# A helical minibinder against a Planctomycetota polymer-forming cytoskeletal protein

The starting design was a 64-residue minibinder that laid two helices against a polymer-forming cytoskeletal protein from Planctomycetota.

Target sequence: MRLNLGTAVGFSLTLMAAVPMVHADDYVCNGYCELGPDDEVDNLIVEEGATAVLNGTRVDANIFVRDGATLEATNIYVGGNIQSDGAASVSVSGSEINGDFQVDNDGAILLKRTFVGGSVQLFENNTGGGDIRVVKNTVEGNVQISSNQARRILVKRNVIDGNLQGESNTPDPKCKGNDVQGDTDGQFEGC

Starting binder: MPVTFEEVRALYRRLKARNRGASQERRIRLEQLYFAAQYEYMPYGEKAPFRDYLDALQRFAASR

This is the structural model for those sequences.
């Protein structure tokens, strides 16, 4: 607040001091947590084996999803990235991720009806019979999907400003209805 | 022989296991190093400069 101007003399208003920006704190989810539309955190850490259920939550920085953990997020905002390694499941729907969506999991992945300001990078996932689904998203960067094993790999109805590319996926990805402004490469050629 | 992405990932996973009891700040720093390497993988594949990422992980291991 700029309350300082006419007041410097009188009162050194010292006080006023501009109101400090209150920075949200990191939130560590152990076991089970639910966050809603009134919650704002800096980083969200979903610890080993924990389940985080987010509805309408604001995450100013990153979400980290750790070994065996589960993220179920709907209608959230993430100022940074979602980064998941070893997780049991990551599901993000109807959301906005300003950065990247980067996943190297042991379980299913859903990214649906979400805006991604950066890239979608799915590498080295082995889902144990789960699906990888990237559906109806808007991605300003690239969609890069390589070296994954899943029951199905579905990449459908996305709007992608960059490239759609990847290799070494089992089974071959199924893709339909994508609008890709860049190139389609590898197993995605002709998608 | 050039350093591969799998070598970077293997060291990362070992360091992750060794640092489960570390502060959240240290664990996040490790995760960010790994995801920086992963970000490079698709444009360049095994041609990416994974030596630099492996070296960064080794420096992480030597630090507090």
């Amino acid at each position: 607040m700029r309350l300082n101007l006419g007041t410097a003399v009188g009162f050194s208003l010292t006080l006023m001091a501009a109101v400090p920006m209150v920075h949200a704190d990191d939130y560590v989810c152990n076991g089970y947590c639910e966050l809603g539309p009134d919650d704002e955190v800096d980083n969200l850490i979903v610890e080993e084996g924990a389940t985080a259920v987010l509805n309408g939550t604001r995450v100013d920085a990153n979400i980290f999803v750790r070994d065996g953990a589960t993220l179920e997020a709907t209608n959230i905002y993430v100022g940074g990235n979602i980064q998941s390694d070893g997780a049991a499941s990551v599901s993000v729907s109807g959301s906005e991720i300003n950065g990247d969506f980067q996943v190297d999991n042991d379980g299913a992945i859903l990214l649906k009806r979400t805006f991604v300001g950066g890239s979608v990078q799915l590498f080295e996932n082995n889902t144990g019979g789960g699906d990888i689904r990237v559906v109806k998203n808007t991605v300003e960067g690239n969609v890069q999907i390589s070296s994954n094993q899943a029951r199905r790999i579905l990449v459908k109805r996305n709007v992608i400003d960059g490239n759609l590319q990847g290799e070494s996926n089992t089974p071959d990805p199924k893709c339909k209805g994508n609008d890709v402004q860049g190139d389609t490469d590898g197993q995605f050629e002709g998608c | 022989m050039p350093v591969t992405f799998e070598e970077v990932r293997a060291l990362y996973r070992r360091l992750k296991a060794r640092n489960r009891g570390a502060s959240q700040e240290r664990r996040i720093r490790l995760e960010q190093l790994y995801f920086a390497a992963q970000y490079e993988y698709m444009p360049y594949g095994e041609k990416a400069p994974f030596r630099d990422y492996l070296d960064a992980l080794q420096r992480f291991a030597a630090s507090r």

Binder helix 1 and the following loop faced mostly acidic target residues, including E48, D67, D85 and D104. Helix 2 ran across the target's strands, from V28 and I45 past F64 to F123 and Q144. All structures and binding effects here were computed, and none was tested experimentally. Each trial made one mutation in the parent, meaning the best binder up to that point.

## Helix 3 and the central face

The prediction for F50L against the target was no effect. Neither side chain at this helix 3 position made steady contact with the target. Binder Y44 picked up contacts with target Q165 and D185, to no evident benefit, and F50 stayed.

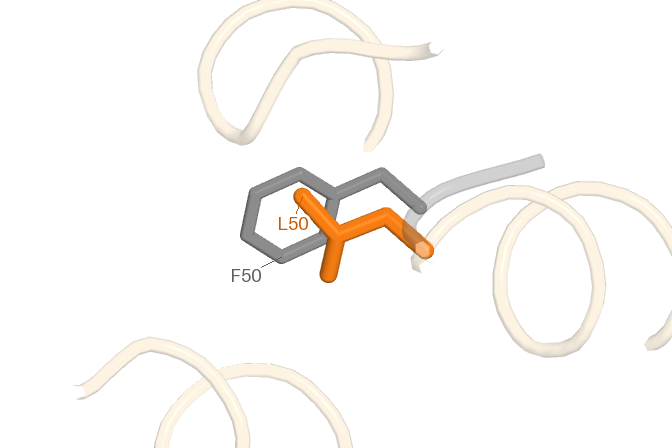
F50L, with no target residue near enough to draw; close-ups show the old side chain in gray, the new in orange and target residues in blue. Each close-up shows one of several predicted models, with close polar atoms joined by dashes; the description keeps to bonds found in a majority of the models.

The computed consequence of R9E was greatly weakened binding. In helix 1, R9 had formed a salt bridge with target D104 and rested against E124. The mutant could not be placed reliably, but a carboxylate facing those acids would probably be repelled. R9 was retained.

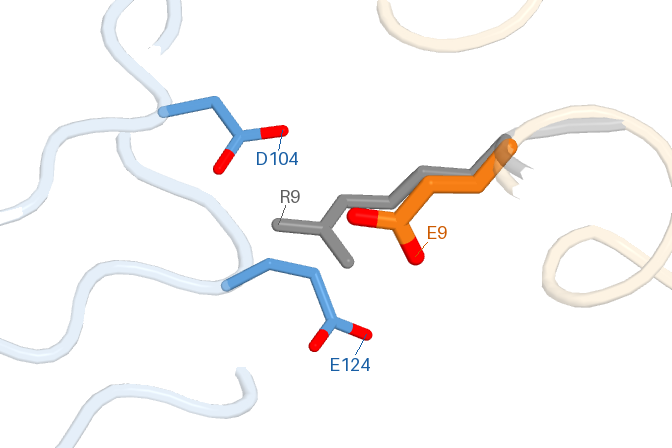
R9E overlaid on the parent's pose, with target D104 and E124.

With E31K, the binder was expected to bind much worse. E31, in helix 2, had lain against target F64 and paired with R66. No dependable binding mode emerged for the mutant. Lysine presumably replaced that attraction with repulsion, and E31 was kept.

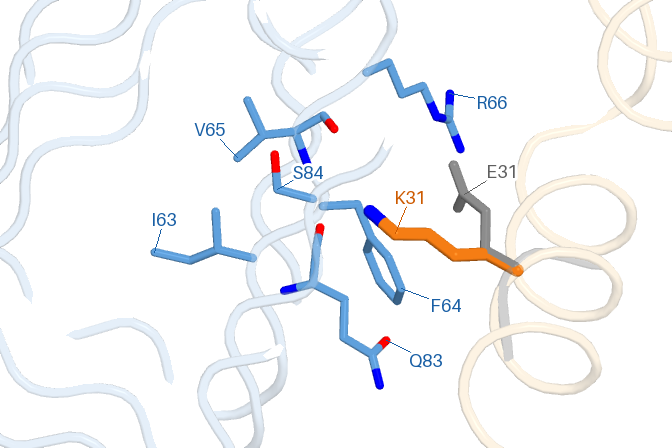
E31K overlaid on the parent's pose, near target F64, R66 and Q83.

The model suggested that Y39R left affinity higher than before. Further along helix 2, the tyrosine had leaned on target D100 and Q121. Arginine kept the hydrogen bond to Q121 involving the backbone and formed a salt bridge with D100, the likely source of the gain, since a charged partner suits an aspartate better than a ring does. Binder K16, Q38 and Y41 also gained hydrogen bonds involving backbone atoms, while M42 lost contact with target Q144. The Y39R design became the parent.

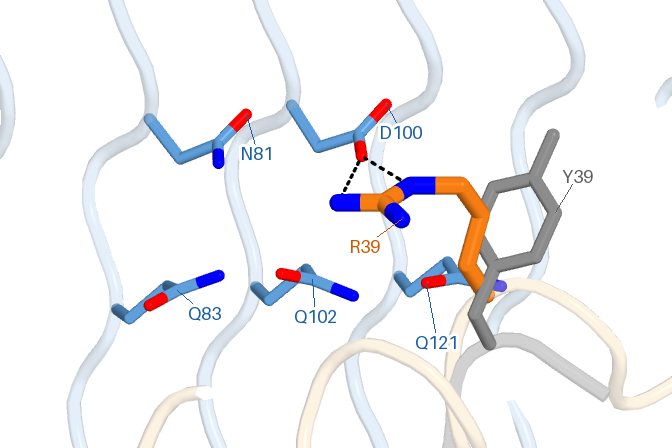
Y39R among target N81, Q83, D100, Q102 and Q121.

## Side chains along helices 1 and 2

The modelled verdict on I28M was unchanged binding. In helix 2, I28 sat on the hydrophobic patch formed by target I45 and F64. Methionine covered both and also reached target N43, but the extra reach brought no clear advantage and was not adopted.

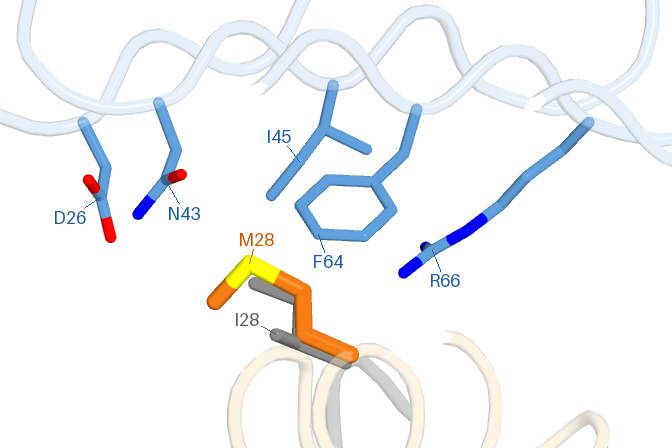
I28M beside target N43, I45 and F64.

F35Y on the binder left predicted binding flat versus the parent. Midway along helix 2, F35 had rested on target Q83, S84 and Q102. Tyrosine kept Q83 and Q102 but lost S84 and a backbone hydrogen bond with Q102. Elsewhere, binder Q38 gained a hydrogen bond to target D104 and Y12 lost one to D85, so the changes may have cancelled. F35 remained.

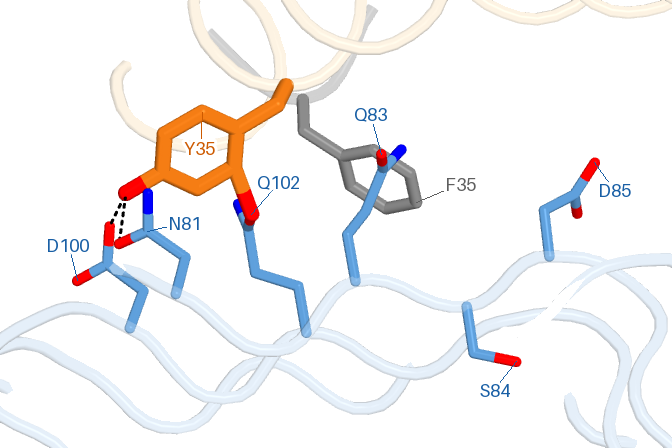
F35Y over target Q83, S84 and Q102.

For F35V, the computed effect on target binding was neutral. Valine touched target N81, Q83 and Q102 and retained the backbone hydrogen bond. Binder Q38 and R39 gained contacts while Y12, K16 and Q32 lost some. The site apparently did not require an aromatic ring, though the parent kept F35.

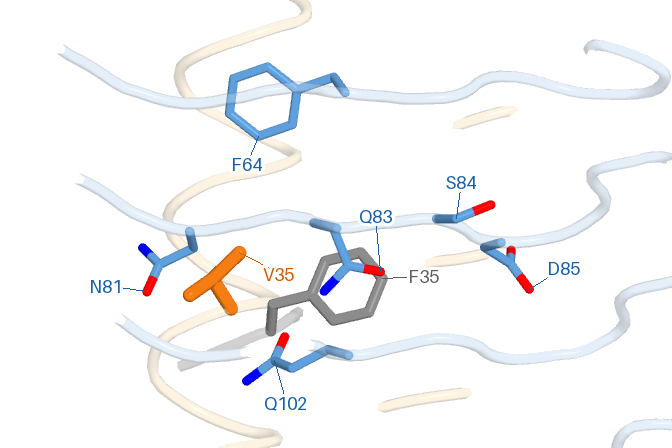
F35V near target N81, Q83 and Q102.

The predicted consequence of Y12W was preserved binding. In helix 1, Y12 both touched target D85 and hydrogen-bonded to it. Tryptophan kept only the packing, which suggested that the bond was dispensable. The parent was unchanged.

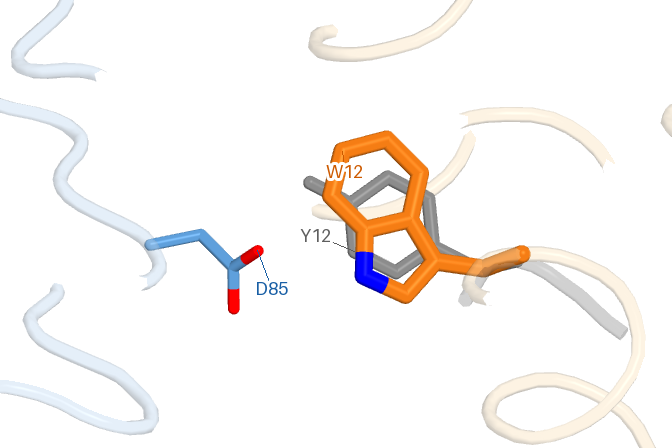
Y12W next to target D85.

With I28V, the binder was expected to bind about equally well. The shorter side chain lost target I45 but stayed on F64. Isoleucine, methionine and valine all covered that ring, which may have been enough. I28 stayed.

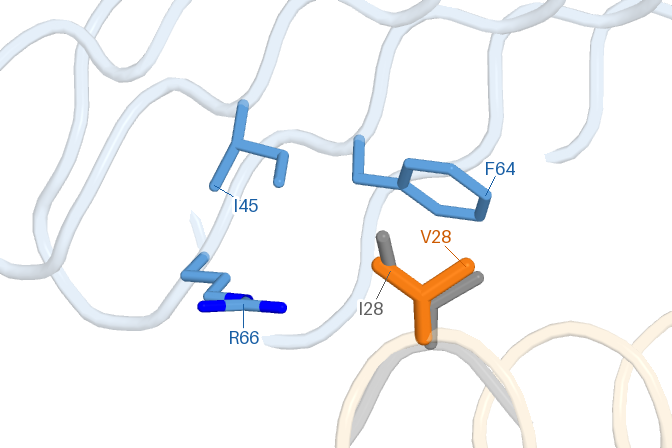
I28V with target I45, F64 and R66.

The model suggested that Y44G left affinity roughly where it was. In the parent, this tyrosine at the far end of helix 2 lay against target Q165, D185 and G186 and hydrogen-bonded to the G166 backbone. Glycine only grazed target E167, so those peripheral contacts seemed to contribute little. The mutation was not carried forward.

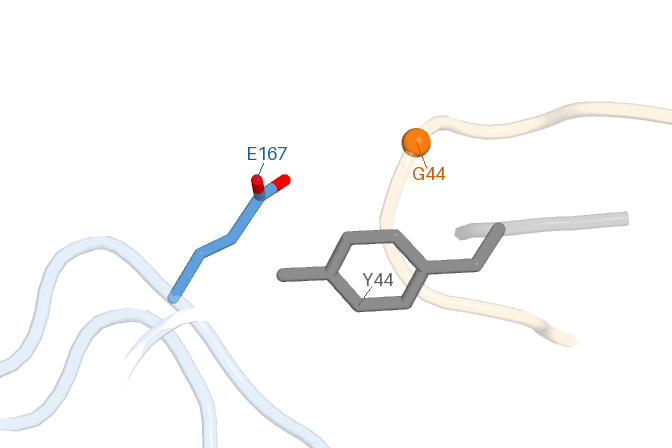
Y44G near target E167, with the parent overlaid on the new pose.

The computed verdict on Y12Q was unchanged binding. Glutamine did the reverse of tryptophan, keeping the hydrogen bond to target D85 and giving up the packing. Neither interaction appeared essential by itself, and Y12 remained.

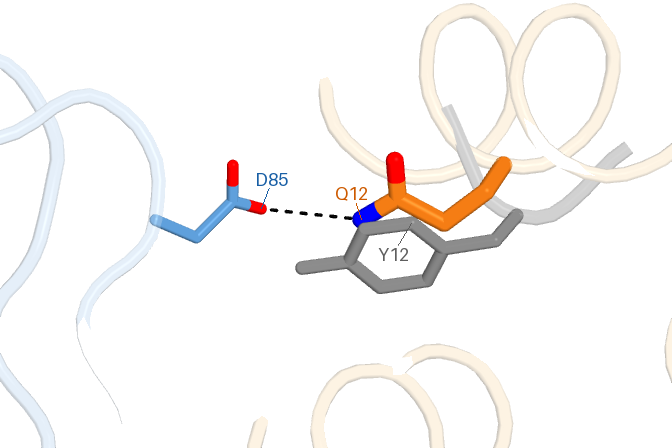
Y12Q next to target D85.

## Around target R66

E31L sent predicted binding far down versus the parent. Leucine might have suited target F64, but it could not replace the salt bridge to R66, and the mutant found no reliable placement. Since neutral and positive replacements both fared badly, losing the carboxylate was the likeliest shared cause. E31 stayed.

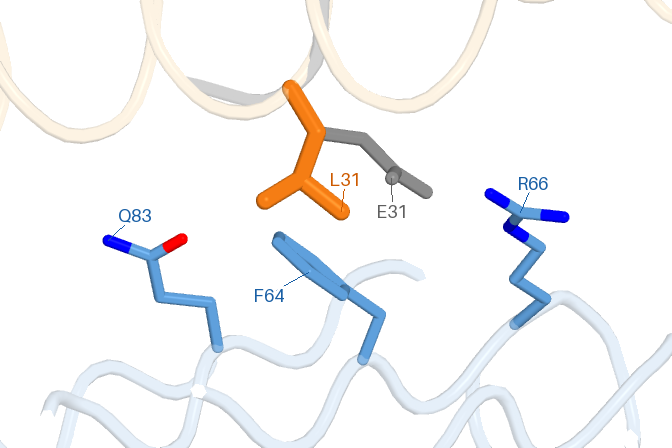
E31L overlaid on the parent's pose, with target F64, R66 and Q83.

The prediction for Q24L against the target was strongly unfavorable. Near the start of helix 2, Q24 had touched target V28 and hydrogen-bonded to E47 and R66. Leucine contacted only target I45, and binder E31 lost its contact with F64. An amide can both donate and accept hydrogen bonds, which probably suited those oppositely charged neighbors as a hydrocarbon could not. Q24 was retained.

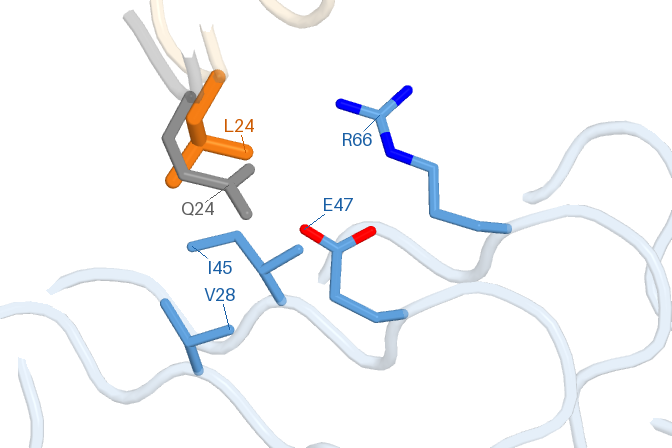
Q24L among target V28, I45, E47 and R66.

## The far end of helix 2 and the loop after helix 1

The modelled consequence of P43N was strengthened binding. Late in helix 2, the proline had only brushed target Q144 and E167, whereas asparagine hydrogen-bonded to Q144. Binder F5 and R9 also came against target F123, and F35 against D85, while Q38 and Y41 lost hydrogen bonds involving the backbone. The gain may therefore have reflected both the new bond and a resettling of the helix once proline was gone. This design, carrying Y39R and P43N, became the parent.

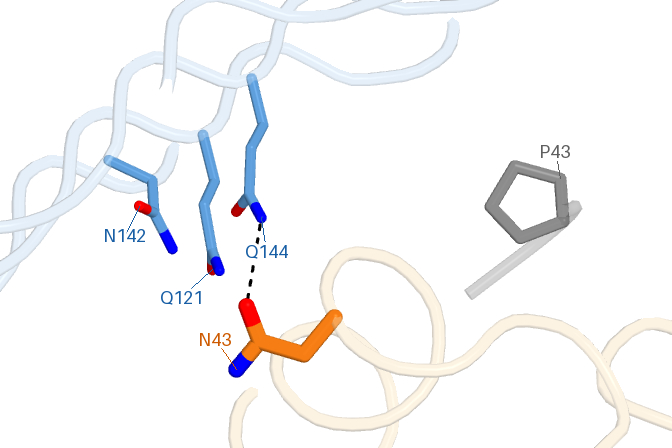
P43N near target Q121, N142 and Q144, with the preceding design overlaid on the new pose.

With M42Y, the binder was expected to bind far worse. M42 had nestled against target Q121, F123 and Q144, with a backbone hydrogen bond to Q144. Tyrosine kept the packing, reached S146 and hydrogen-bonded to the backbone of target L122 and S146. However, both position 42 and binder N43 lost their hydrogen bonds to Q144. The rigid ring may have displaced this end of the helix, though the contacts alone did not explain so large a drop. M42 stayed.

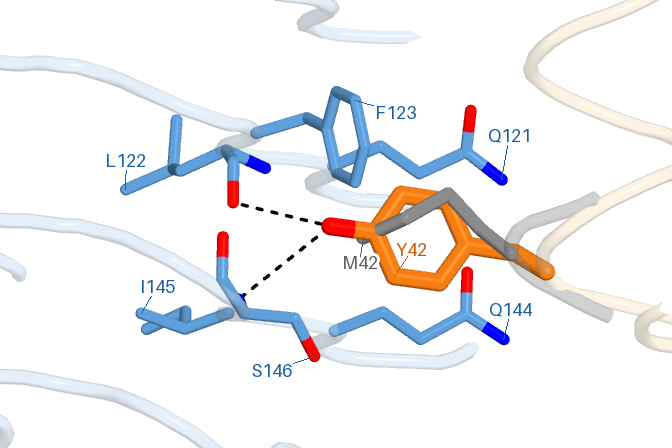
M42Y among target Q121, L122, F123, Q144 and S146.

The model suggested that R20I left affinity about where it was. From the loop after helix 1, R20 formed salt bridges with target E48 and D67, while isoleucine made no lasting contact. Ion pairs on a flexible edge often add little because water competes for them, which may have applied here. R20 remained.

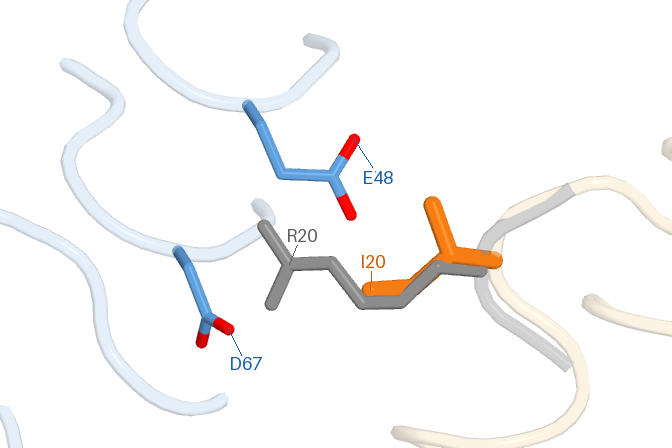
R20I with target E48 and D67.

The predicted verdict on Q38V was unchanged binding. In helix 2, Q38 hydrogen-bonded to target D104, whereas valine merely skimmed Q121. D104 had other binder partners, including R9 and Y34, so the bond may have been redundant. Q38 was kept.

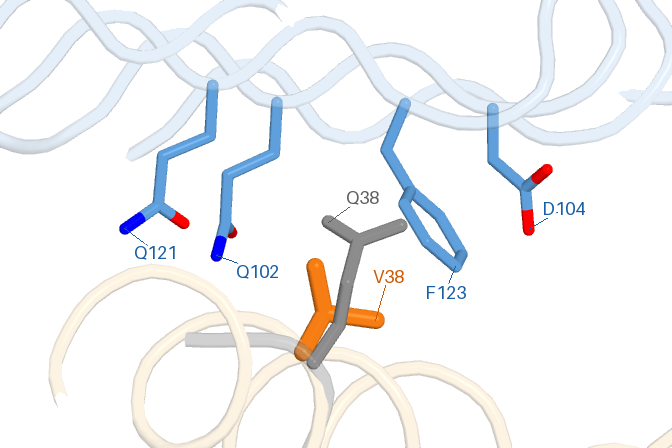
Q38V near target Q102, D104, Q121 and F123.

M42Q left computed binding flat versus the parent. Glutamine lost target F123 but still touched Q121 and Q144 and kept the backbone hydrogen bond to Q144. Binder R13 lost a salt bridge to target D104. Set beside tyrosine, this suggested that a slim, flexible shape mattered more than hydrophobicity at position 42. The parent stood.

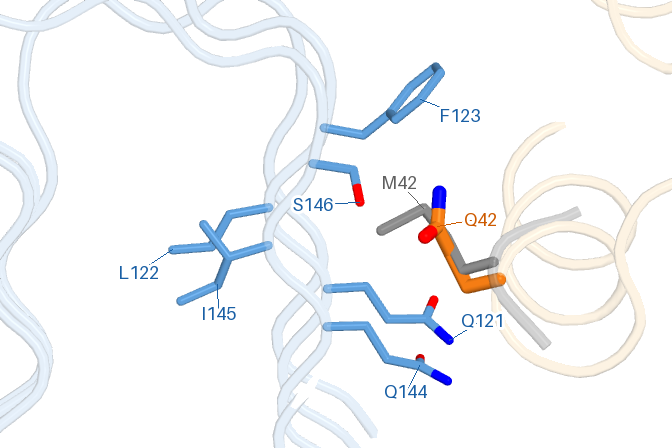
M42Q with target Q121, F123 and Q144.

## The interface as a whole

The best design carried Y39R and P43N. It was predicted to bind far better than the starting design, and its interface was modelled with confidence.

Final binder: MPVTFEEVRALYRRLKARNRGASQERRIRLEQLYFAAQREYMNYGEKAPFRDYLDALQRFAASR

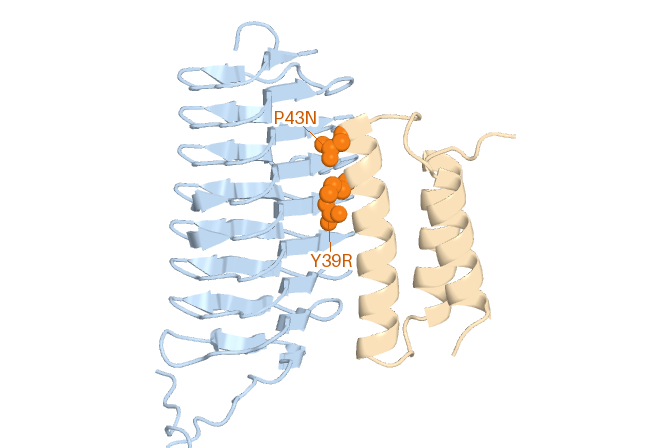
The final complex, with the target in pale blue, the binder in pale orange and the Y39R and P43N side chains as orange spheres.

The predictions favored matching the target's charged and polar groups at a few binder positions: arginine at 9 facing target D104 and E124, glutamate at 31 facing R66, and arginine at 39 facing D100. They also favored amides at 24, between target E47 and R66, and at 43, beside Q144. Position 42 suited a flexible, unbranched side chain such as methionine or glutamine.

Binder position 28 accepted each aliphatic residue tried against target F64, and positions 12, 20, 35, 38, 44 and 50 tolerated their substitutions without clear gain. The changes to avoid, according to the models, were reversing the charge at 9, removing the acid at 31, replacing the amide at 24 with a hydrophobe, and putting a bulky ring at 42.